Mutating an antibody Fv against an orphan protein from Gammaproteobacteria

The target, an orphan protein from Gammaproteobacteria: MSLGIVSLLFYSQVSLAAVQDEINHLLGFVASTHCQYERNGEYHLGPKALAHIEKKYAYYKKEIKTAEDFIALSATKSSMSGREYLVHCPNQTVIPSKTWLLMELKAFRSLKAAQ

The starting Fv, numbered sequentially along each chain: VH: EVQLVQSGAEVKKPGASVKVSCKASGYGATIYEVYWVRQAPGQGLEWIGEIDLLDDSINFNEKFKSRATLTVDTSTSTAYLELSSLRSEDTAVYYCARQKDGSYWGQGTLVTVSS VL: DIQMTQSPSSLSASVGDRVTITCKASQNIKKYLAWFQQKPGKAPKGLIYSATKLFSGVPSRFSGSGSGTDFTLTISSLQPEDFATYYCQQYYRTPDTFGQGTKVEIK

The predicted pose of the binder on its target:
């Protein structure tokens, strides 16, 4: 009985810390990008893209339970129009911000699992 | 339920300005974003512009850019369209609209410009 | 600017008819296309967004299809309350633009 209770508490605590680590990683990834972040037809460098994403993160904080929620609510599309945010990296095809961040999340999770 | 309630009809002379208000009311009524559309008598719909405080963006139809101002007062949940240097061809019904959580339109504001 | 051309400009139909309205964009707008219904003296009402998705509370007899440049609004069985003017709107690039409208009248 006590081992089962300890395992449940440990699992919940690790899960919350893992989600926050993932979101923090994605925020840092955006902040340091050399790509241009397109929002509603305007282009932004990493620090300004980060500031915008943090604004939406704070606004949607109560609804965000996973890193995927964070991407969907804070970094995917205009809340008003539904226009997707786009990422323009040098010598690469333009991709949605959602795709770009999901790819980075997958890479981060792979690195954490190898540790 | 969210409602958009606009200010009353206006009669203006050429060269004047008009300021149309659009107040959101109801549960979840805080307004960060709207777009504006007008409809001249017997005509179709014409997009004027949009303001989105979550995305830090303001965009205009170039036709109106030099004469139109869009603002949002989040403390009163009210959006404003101001149109200056009015002409007779500005006679129209002016609508505010939002697409967050559905399609919400104000009831319209008739602006009549006549000498 | 992206031009939106609707066909037909008007049509006459009976209750129960299947009605099809088309909208053509002057350039690729992917799926950033909405459909609106407007009755005389009333504000427009959203029907479809993202080319195919119904707004909340819109009856399932309304459907949207298409992507890129060619889009269709279909009313599978026309009801008395569906006699109105219908507009498409692109929101892929600003300025947003509307089609000229399609008036659906009782036959």

All the structures and effects described here were predicted by a structural model, and none has been verified by experiment.

1. We began with heavy-chain L54V and D56E and light-chain Y91H. Their predicted effect on binding, judged against the starting design, was a reduction. Heavy-chain Leu54 had rested against the target's Tyr59 and made a backbone hydrogen bond to its His52, while heavy-chain Asp56 formed a salt bridge with target Lys55. Light-chain Tyr91 had lain against target Ser81, its backbone bonded to Arg83. The mutant could not be placed reliably on the target. A shorter valine or a longer glutamate may have fitted poorly, but we could not single out a cause, and the starting sequence remained the working design.

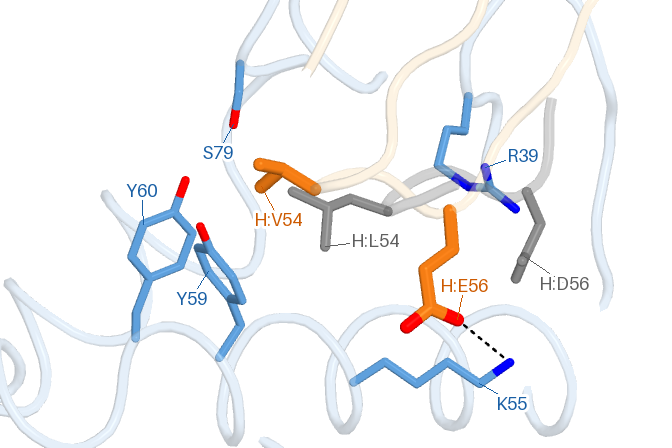
Heavy-chain L54V and D56E near target Lys55, Tyr59 and Tyr60, with old side chains in gray, new ones in orange and target residues in blue. These views use one predicted model apiece and draw its polar contacts as dashes; only those that persist from model to model count as bonds in the text.

2. Heavy-chain L53W and Q99M together likely made the Fv a tighter binder than the working design. Leu53, in CDR-H2, had held the target's helical Lys55 only through a backbone hydrogen bond. Trp53 kept that bond and also lay against the lysine, whose long hydrocarbon stem suits a broad aromatic ring. Heavy-chain Gln99 had grazed target Met80, and Met99 made no lasting contact. Elsewhere, heavy-chain Leu54 settled against target Lys56 and Tyr60 and heavy-chain Tyr35 against Met80, although heavy-chain Lys100 lost its hydrogen bond to target Tyr59. The extra packing offered a plausible explanation, though neither mutation was tested alone. Both were carried forward.

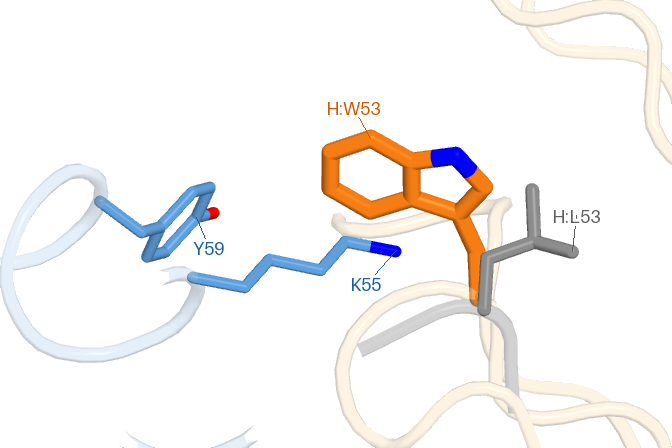
Heavy-chain L53W beside target Lys55 and Tyr59.

3. According to the model, heavy-chain E33D probably enhanced recognition of the target. This CDR-H1 residue sat against the target's Met80 both as glutamate and as aspartate. The mutation kept the charge and shortened the side chain by one carbon, and the contacts did not reveal why that helped. Asp33 joined the working design.

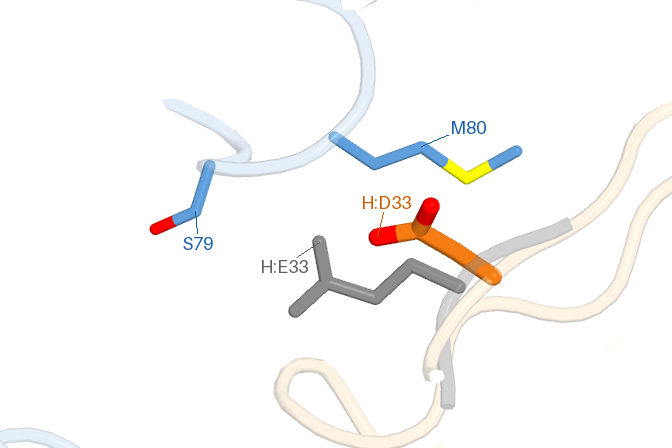
Heavy-chain E33D with target Ser79 and Met80.

4. With heavy-chain D52S and S57N and light-chain Y92S in place, predicted binding was weaker than for the working design. Heavy-chain Ser52 still touched the target's Met80 but lacked the hydrogen bond from Asp52 to target Ser78. Heavy-chain Asn57 leaned on target Asn40 as the serine had, and light-chain position 92 only brushed target Arg83 either way. Meanwhile heavy-chain Asp55 traded packing on target Arg39 and Tyr85, and a bond to Asn40, for hydrogen bonds to Ser78 and the Ser79 backbone. Whether that exchange mattered was unclear, and we kept the working design.

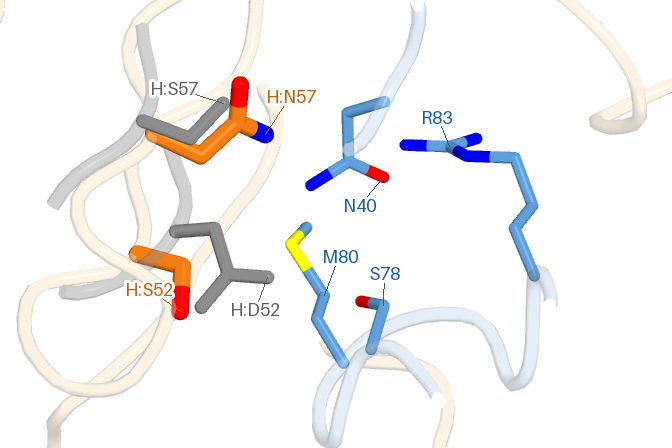
Heavy-chain D52S and S57N among target Asn40, Ser78, Met80 and Arg83.

5. Once heavy-chain V34I and D55E and light-chain T94I were made, the modelled interaction was severely undermined, and no dependable complex emerged. Heavy-chain Asp55 had been a polar hub, with hydrogen bonds to the target's Arg39, Asn40, His52 and Tyr85 and a salt bridge to its Lys56. Glutamate has the same charge, but its extra length may have put the carboxylate out of register. Isoleucine also removed the hydroxyl of light-chain Thr94, which had bonded to the target's Asn40 backbone, while heavy-chain Val34 had scarcely reached target Met80. The blame could not be divided, and none was kept.

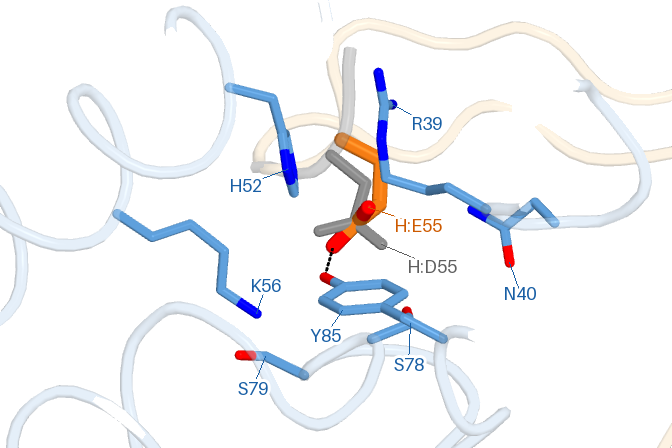
Heavy-chain D55E surrounded by target Arg39, Asn40, His52, Lys56 and Tyr85.

6. Heavy-chain D52S, on its own, was a large predicted loss for binding. Asp52 had hydrogen-bonded to the target's Ser78 and rested on its Met80, whereas the serine mutant found no convincing position on the target. Losing the carboxylate presumably mattered in this setting, although the same serine had allowed a complex in mutant 4, where other mutations accompanied it. The working design stood.

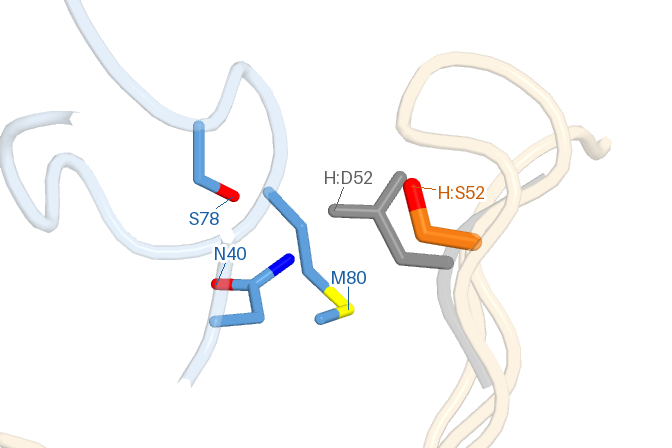
Heavy-chain D52S near target Asn40, Ser78 and Met80.

7. The computed effect of heavy-chain D52S, S57N and G102T, judged against the working design, was an improvement. Ser52 stayed on the target's Met80 without the bond to Ser78, and Asn57 stayed on its Asn40. Heavy-chain Asp55 again shifted toward target Ser78 and Ser79, and heavy-chain Leu54 now reached Ser79 too. Position 102, in CDR-H3, had no stable target contact as either glycine or threonine. Since mutant 4 showed much the same shift in Asp55 and fared worse, that shift could not account for the result. Threonine may have acted indirectly by restricting its loop, but mutant 4 also differed at light-chain position 92. All three mutations entered the working design.

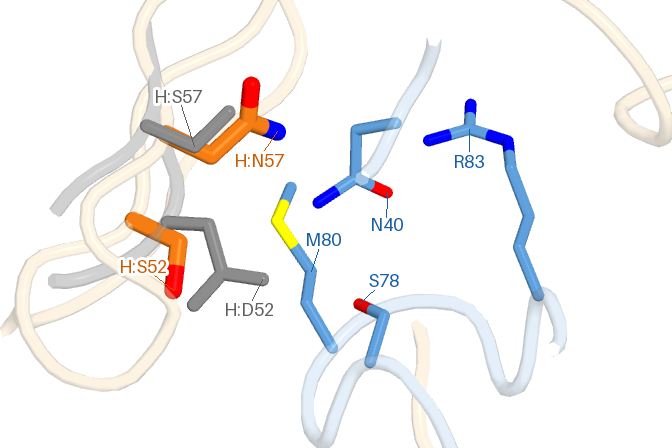
Heavy-chain D52S and S57N with target Asn40, Ser78, Met80 and Arg83.

8. Heavy-chain Y35L, S52M and N57L likely made the Fv a far looser binder than the working design. Heavy-chain Tyr35 and Ser52 had both lain against the target's Met80, and Asn57 against its Asn40, but the model could not settle on a complex for the mutant. Methionine often packs well against an aromatic ring, so losing the tyrosine may have hurt, as may putting larger, greasier side chains beside a polar loop. We discarded the set.

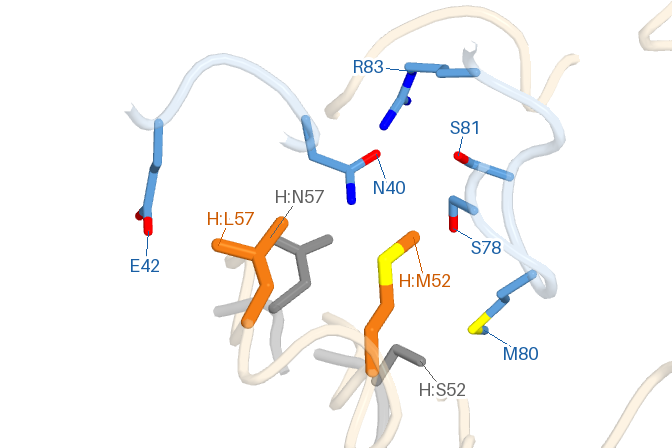
Heavy-chain S52M and N57L near target Asn40, Ser78 and Met80.

9. In the model, heavy-chain Y35K with light-chain Y91D probably impaired recognition of the target, and badly. Heavy-chain Tyr35 had supported target Met80, and light-chain Tyr91 had made a backbone hydrogen bond to target Arg83. No trustworthy arrangement was found for the mutant. Aspartate might seem a good partner for arginine, but both mutations replaced rings with charges, which are costly to bury. Neither was kept.

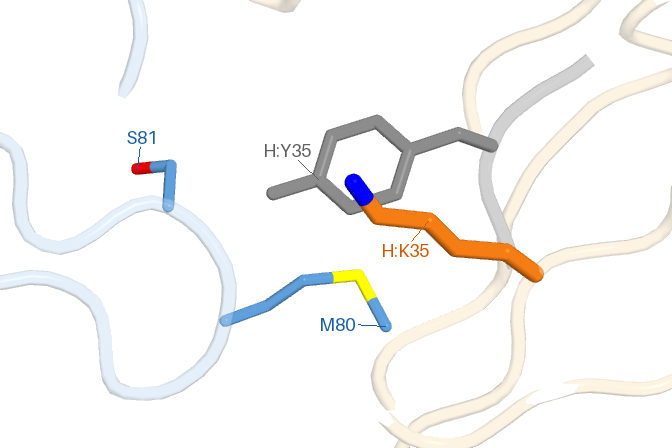
Heavy-chain Y35K beside target Met80 and Ser81.

10. With heavy-chain S52L and light-chain Y91R and D96E in place, binding was expected to be much weaker than for the working design. Heavy-chain Leu52 kept the contact with target Met80 and added Asn40, and light-chain Glu96 preserved the salt bridge to target Arg83. Light-chain Arg91, however, lost the backbone bond to Arg83 and only skimmed that loop, perhaps repelled by the like charge. Heavy-chain Asp55 moved back toward target Arg39 and Asn40 and lost its salt bridge to Lys56, while heavy-chain Trp53 and Leu54 slipped off target Tyr59 and Ser79, respectively. The bulkier leucine may have displaced CDR-H2. The working design was unchanged.

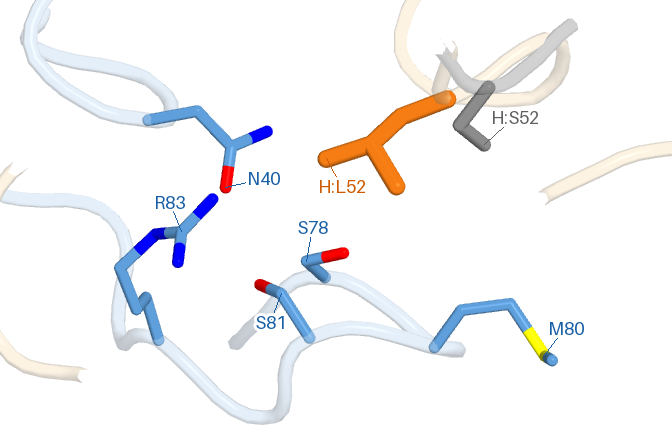
Heavy-chain S52L among target Asn40, Ser78, Met80 and Arg83.

11. Once heavy-chain Y32P and N59Q and light-chain Y92S were made, the predicted interaction was strengthened. Heavy-chain position 32 held no persistent contact before or after, heavy-chain Gln59 kept the asparagine's hydrogen bond to the target's Asn40 backbone, and light-chain position 92 remained at the fringe of target Arg83. Heavy-chain Ile31 came to rest on target Tyr59, possibly because proline reshaped CDR-H1. Against that, heavy-chain Asp33 left target Met80, light-chain Lys30 lost a salt bridge to target Glu84, and light-chain Tyr32 came off target Gly82. The contacts gave no clear reason for the gain, and all three mutations were carried forward.

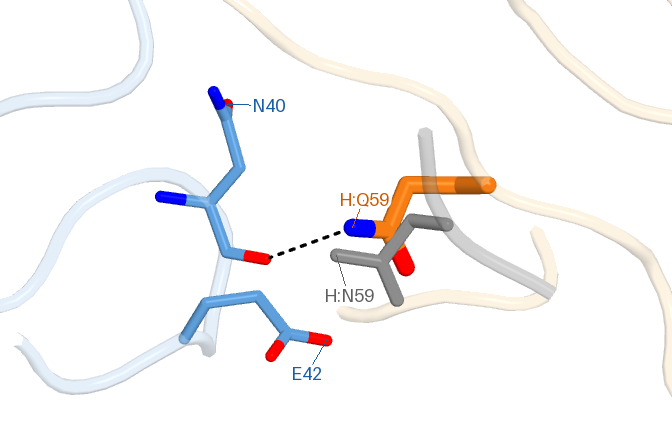
Heavy-chain N59Q next to target Asn40 and Glu42.

12. Heavy-chain D55S and D56L with light-chain Y91L were a major computed loss for binding, leaving no credible complex. Heavy-chain Asp55 had formed a salt bridge with target Lys56 and hydrogen bonds along the loop from Ser78 to Met80. Heavy-chain Asp56 had engaged target His52 and Lys55, and light-chain Tyr91 had contacted target Ser81 and Arg83. Removing both acids facing a lysine-bearing helix was a likely cause, though the tyrosine went with them. We kept the working design.

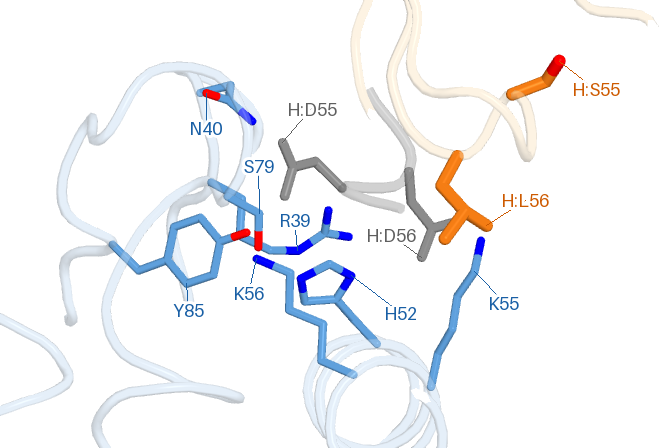
Heavy-chain D55S and D56L, laid onto the earlier design's pose, near target His52, Lys55, Lys56 and Ser79.

13. The predicted effect of heavy-chain Y35N and D55M and light-chain Y91R, relative to the working design, was a steep reduction. Again the Fv could not be positioned with confidence. Methionine could not reproduce the salt bridge from heavy-chain Asp55 to target Lys56 or its side-chain hydrogen bonds, and the two rings that had lain against target Met80 and Ser81 were gone. Any of these losses might have sufficed, and none of the mutations was adopted.

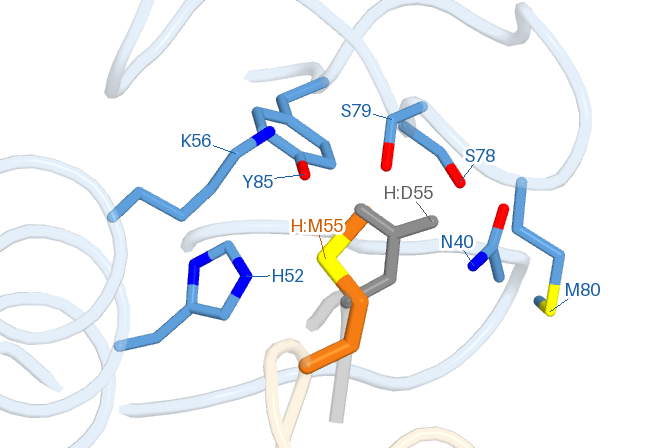
Heavy-chain D55M among target Lys56, Ser78, Ser79 and Met80.

14. Light-chain S92G likely made the Fv neither tighter nor looser than the working design. Glycine, like serine, made only glancing contact with target Arg83, suggesting that this CDR-L3 side chain contributed little. The salt bridge from light-chain Asp96 to Arg83 disappeared without an evident penalty. Ser92 stayed.

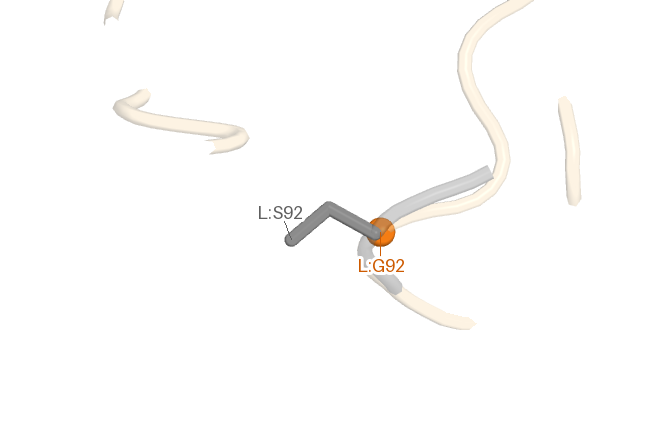
Light-chain S92G, with no target residue close enough to be drawn.

15. By the model's account, heavy-chain S52I and Q59N with light-chain D96Q probably impaired recognition of the target severely. Heavy-chain Ile52 still met target Met80, but Asn59 lost the bond to the target's Asn40 backbone, and neutral light-chain Gln96 gave up the salt bridge to target Arg83. Heavy-chain Asp33 regained Met80, while heavy-chain Leu54 and Asp55 withdrew from target Ser79, the aspartate returning toward Arg39 and Asn40. Asn59 had served earlier, and mutant 14 had tolerated losing the salt bridge, so crowding at position 52 was a reasonable but unproven suspect. The set was dropped.

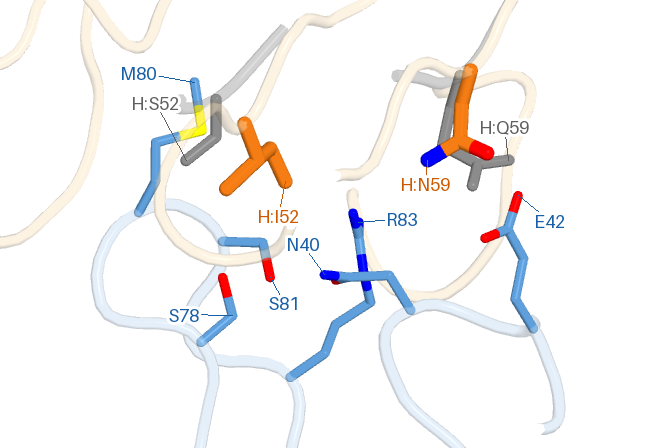
Heavy-chain S52I and Q59N near target Asn40, Glu42, Ser78 and Met80.

The best design overall was mutant 11, with a confidently modelled interface and predicted binding far better than at the start. It carried heavy-chain Y32P, E33D, D52S, L53W, S57N, N59Q, Q99M and G102T, and light-chain Y92S.

Its sequence was: VH: EVQLVQSGAEVKKPGASVKVSCKASGYGATIPDVYWVRQAPGQGLEWIGEISWLDDNIQFNEKFKSRATLTVDTSTSTAYLELSSLRSEDTAVYYCARMKDTSYWGQGTLVTVSS VL: DIQMTQSPSSLSASVGDRVTITCKASQNIKKYLAWFQQKPGKAPKGLIYSATKLFSGVPSRFSGSGSGTDFTLTISSLQPEDFATYYCQQYSRTPDTFGQGTKVEIK

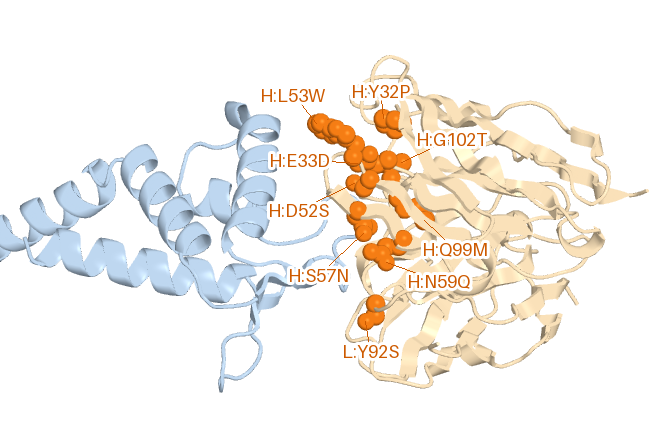
The whole final complex, with the target in pale blue, the Fv in pale orange and side chains that differ from the start as orange spheres.

So what did this target want? The predictions favored an interface centered on CDR-H2. Heavy-chain Asp55 and Asp56 supplied short acidic side chains for the target's Lys56, Lys55 and His52, with Asp55 also bonding to the loop from Ser78 to Met80. Heavy-chain Trp53, Leu54 and Ile31 gave nonpolar cover to the target helix from Lys55 to Tyr60, and the amides of heavy-chain Asn57 and Gln59 met target Asn40. Around target Met80, the favored arrangement was heavy-chain Tyr35 and Glu50 with a small residue at 52, where serine paid off only alongside other mutations. Light-chain Tyr91 lay on target Ser81, while light-chain Tyr32 and Asp96 and heavy-chain Glu50 held target Arg83. Light-chain position 92 appeared to need little side chain.

The predictions argued against bulky hydrophobic residues at heavy-chain 52, and against replacing heavy-chain Tyr35, Asp55 or Asp56 or light-chain Tyr91, even with similar residues. Every mutant that did so fared worse, although each carried other mutations, so these warnings rested on a recurring pattern rather than on isolated tests.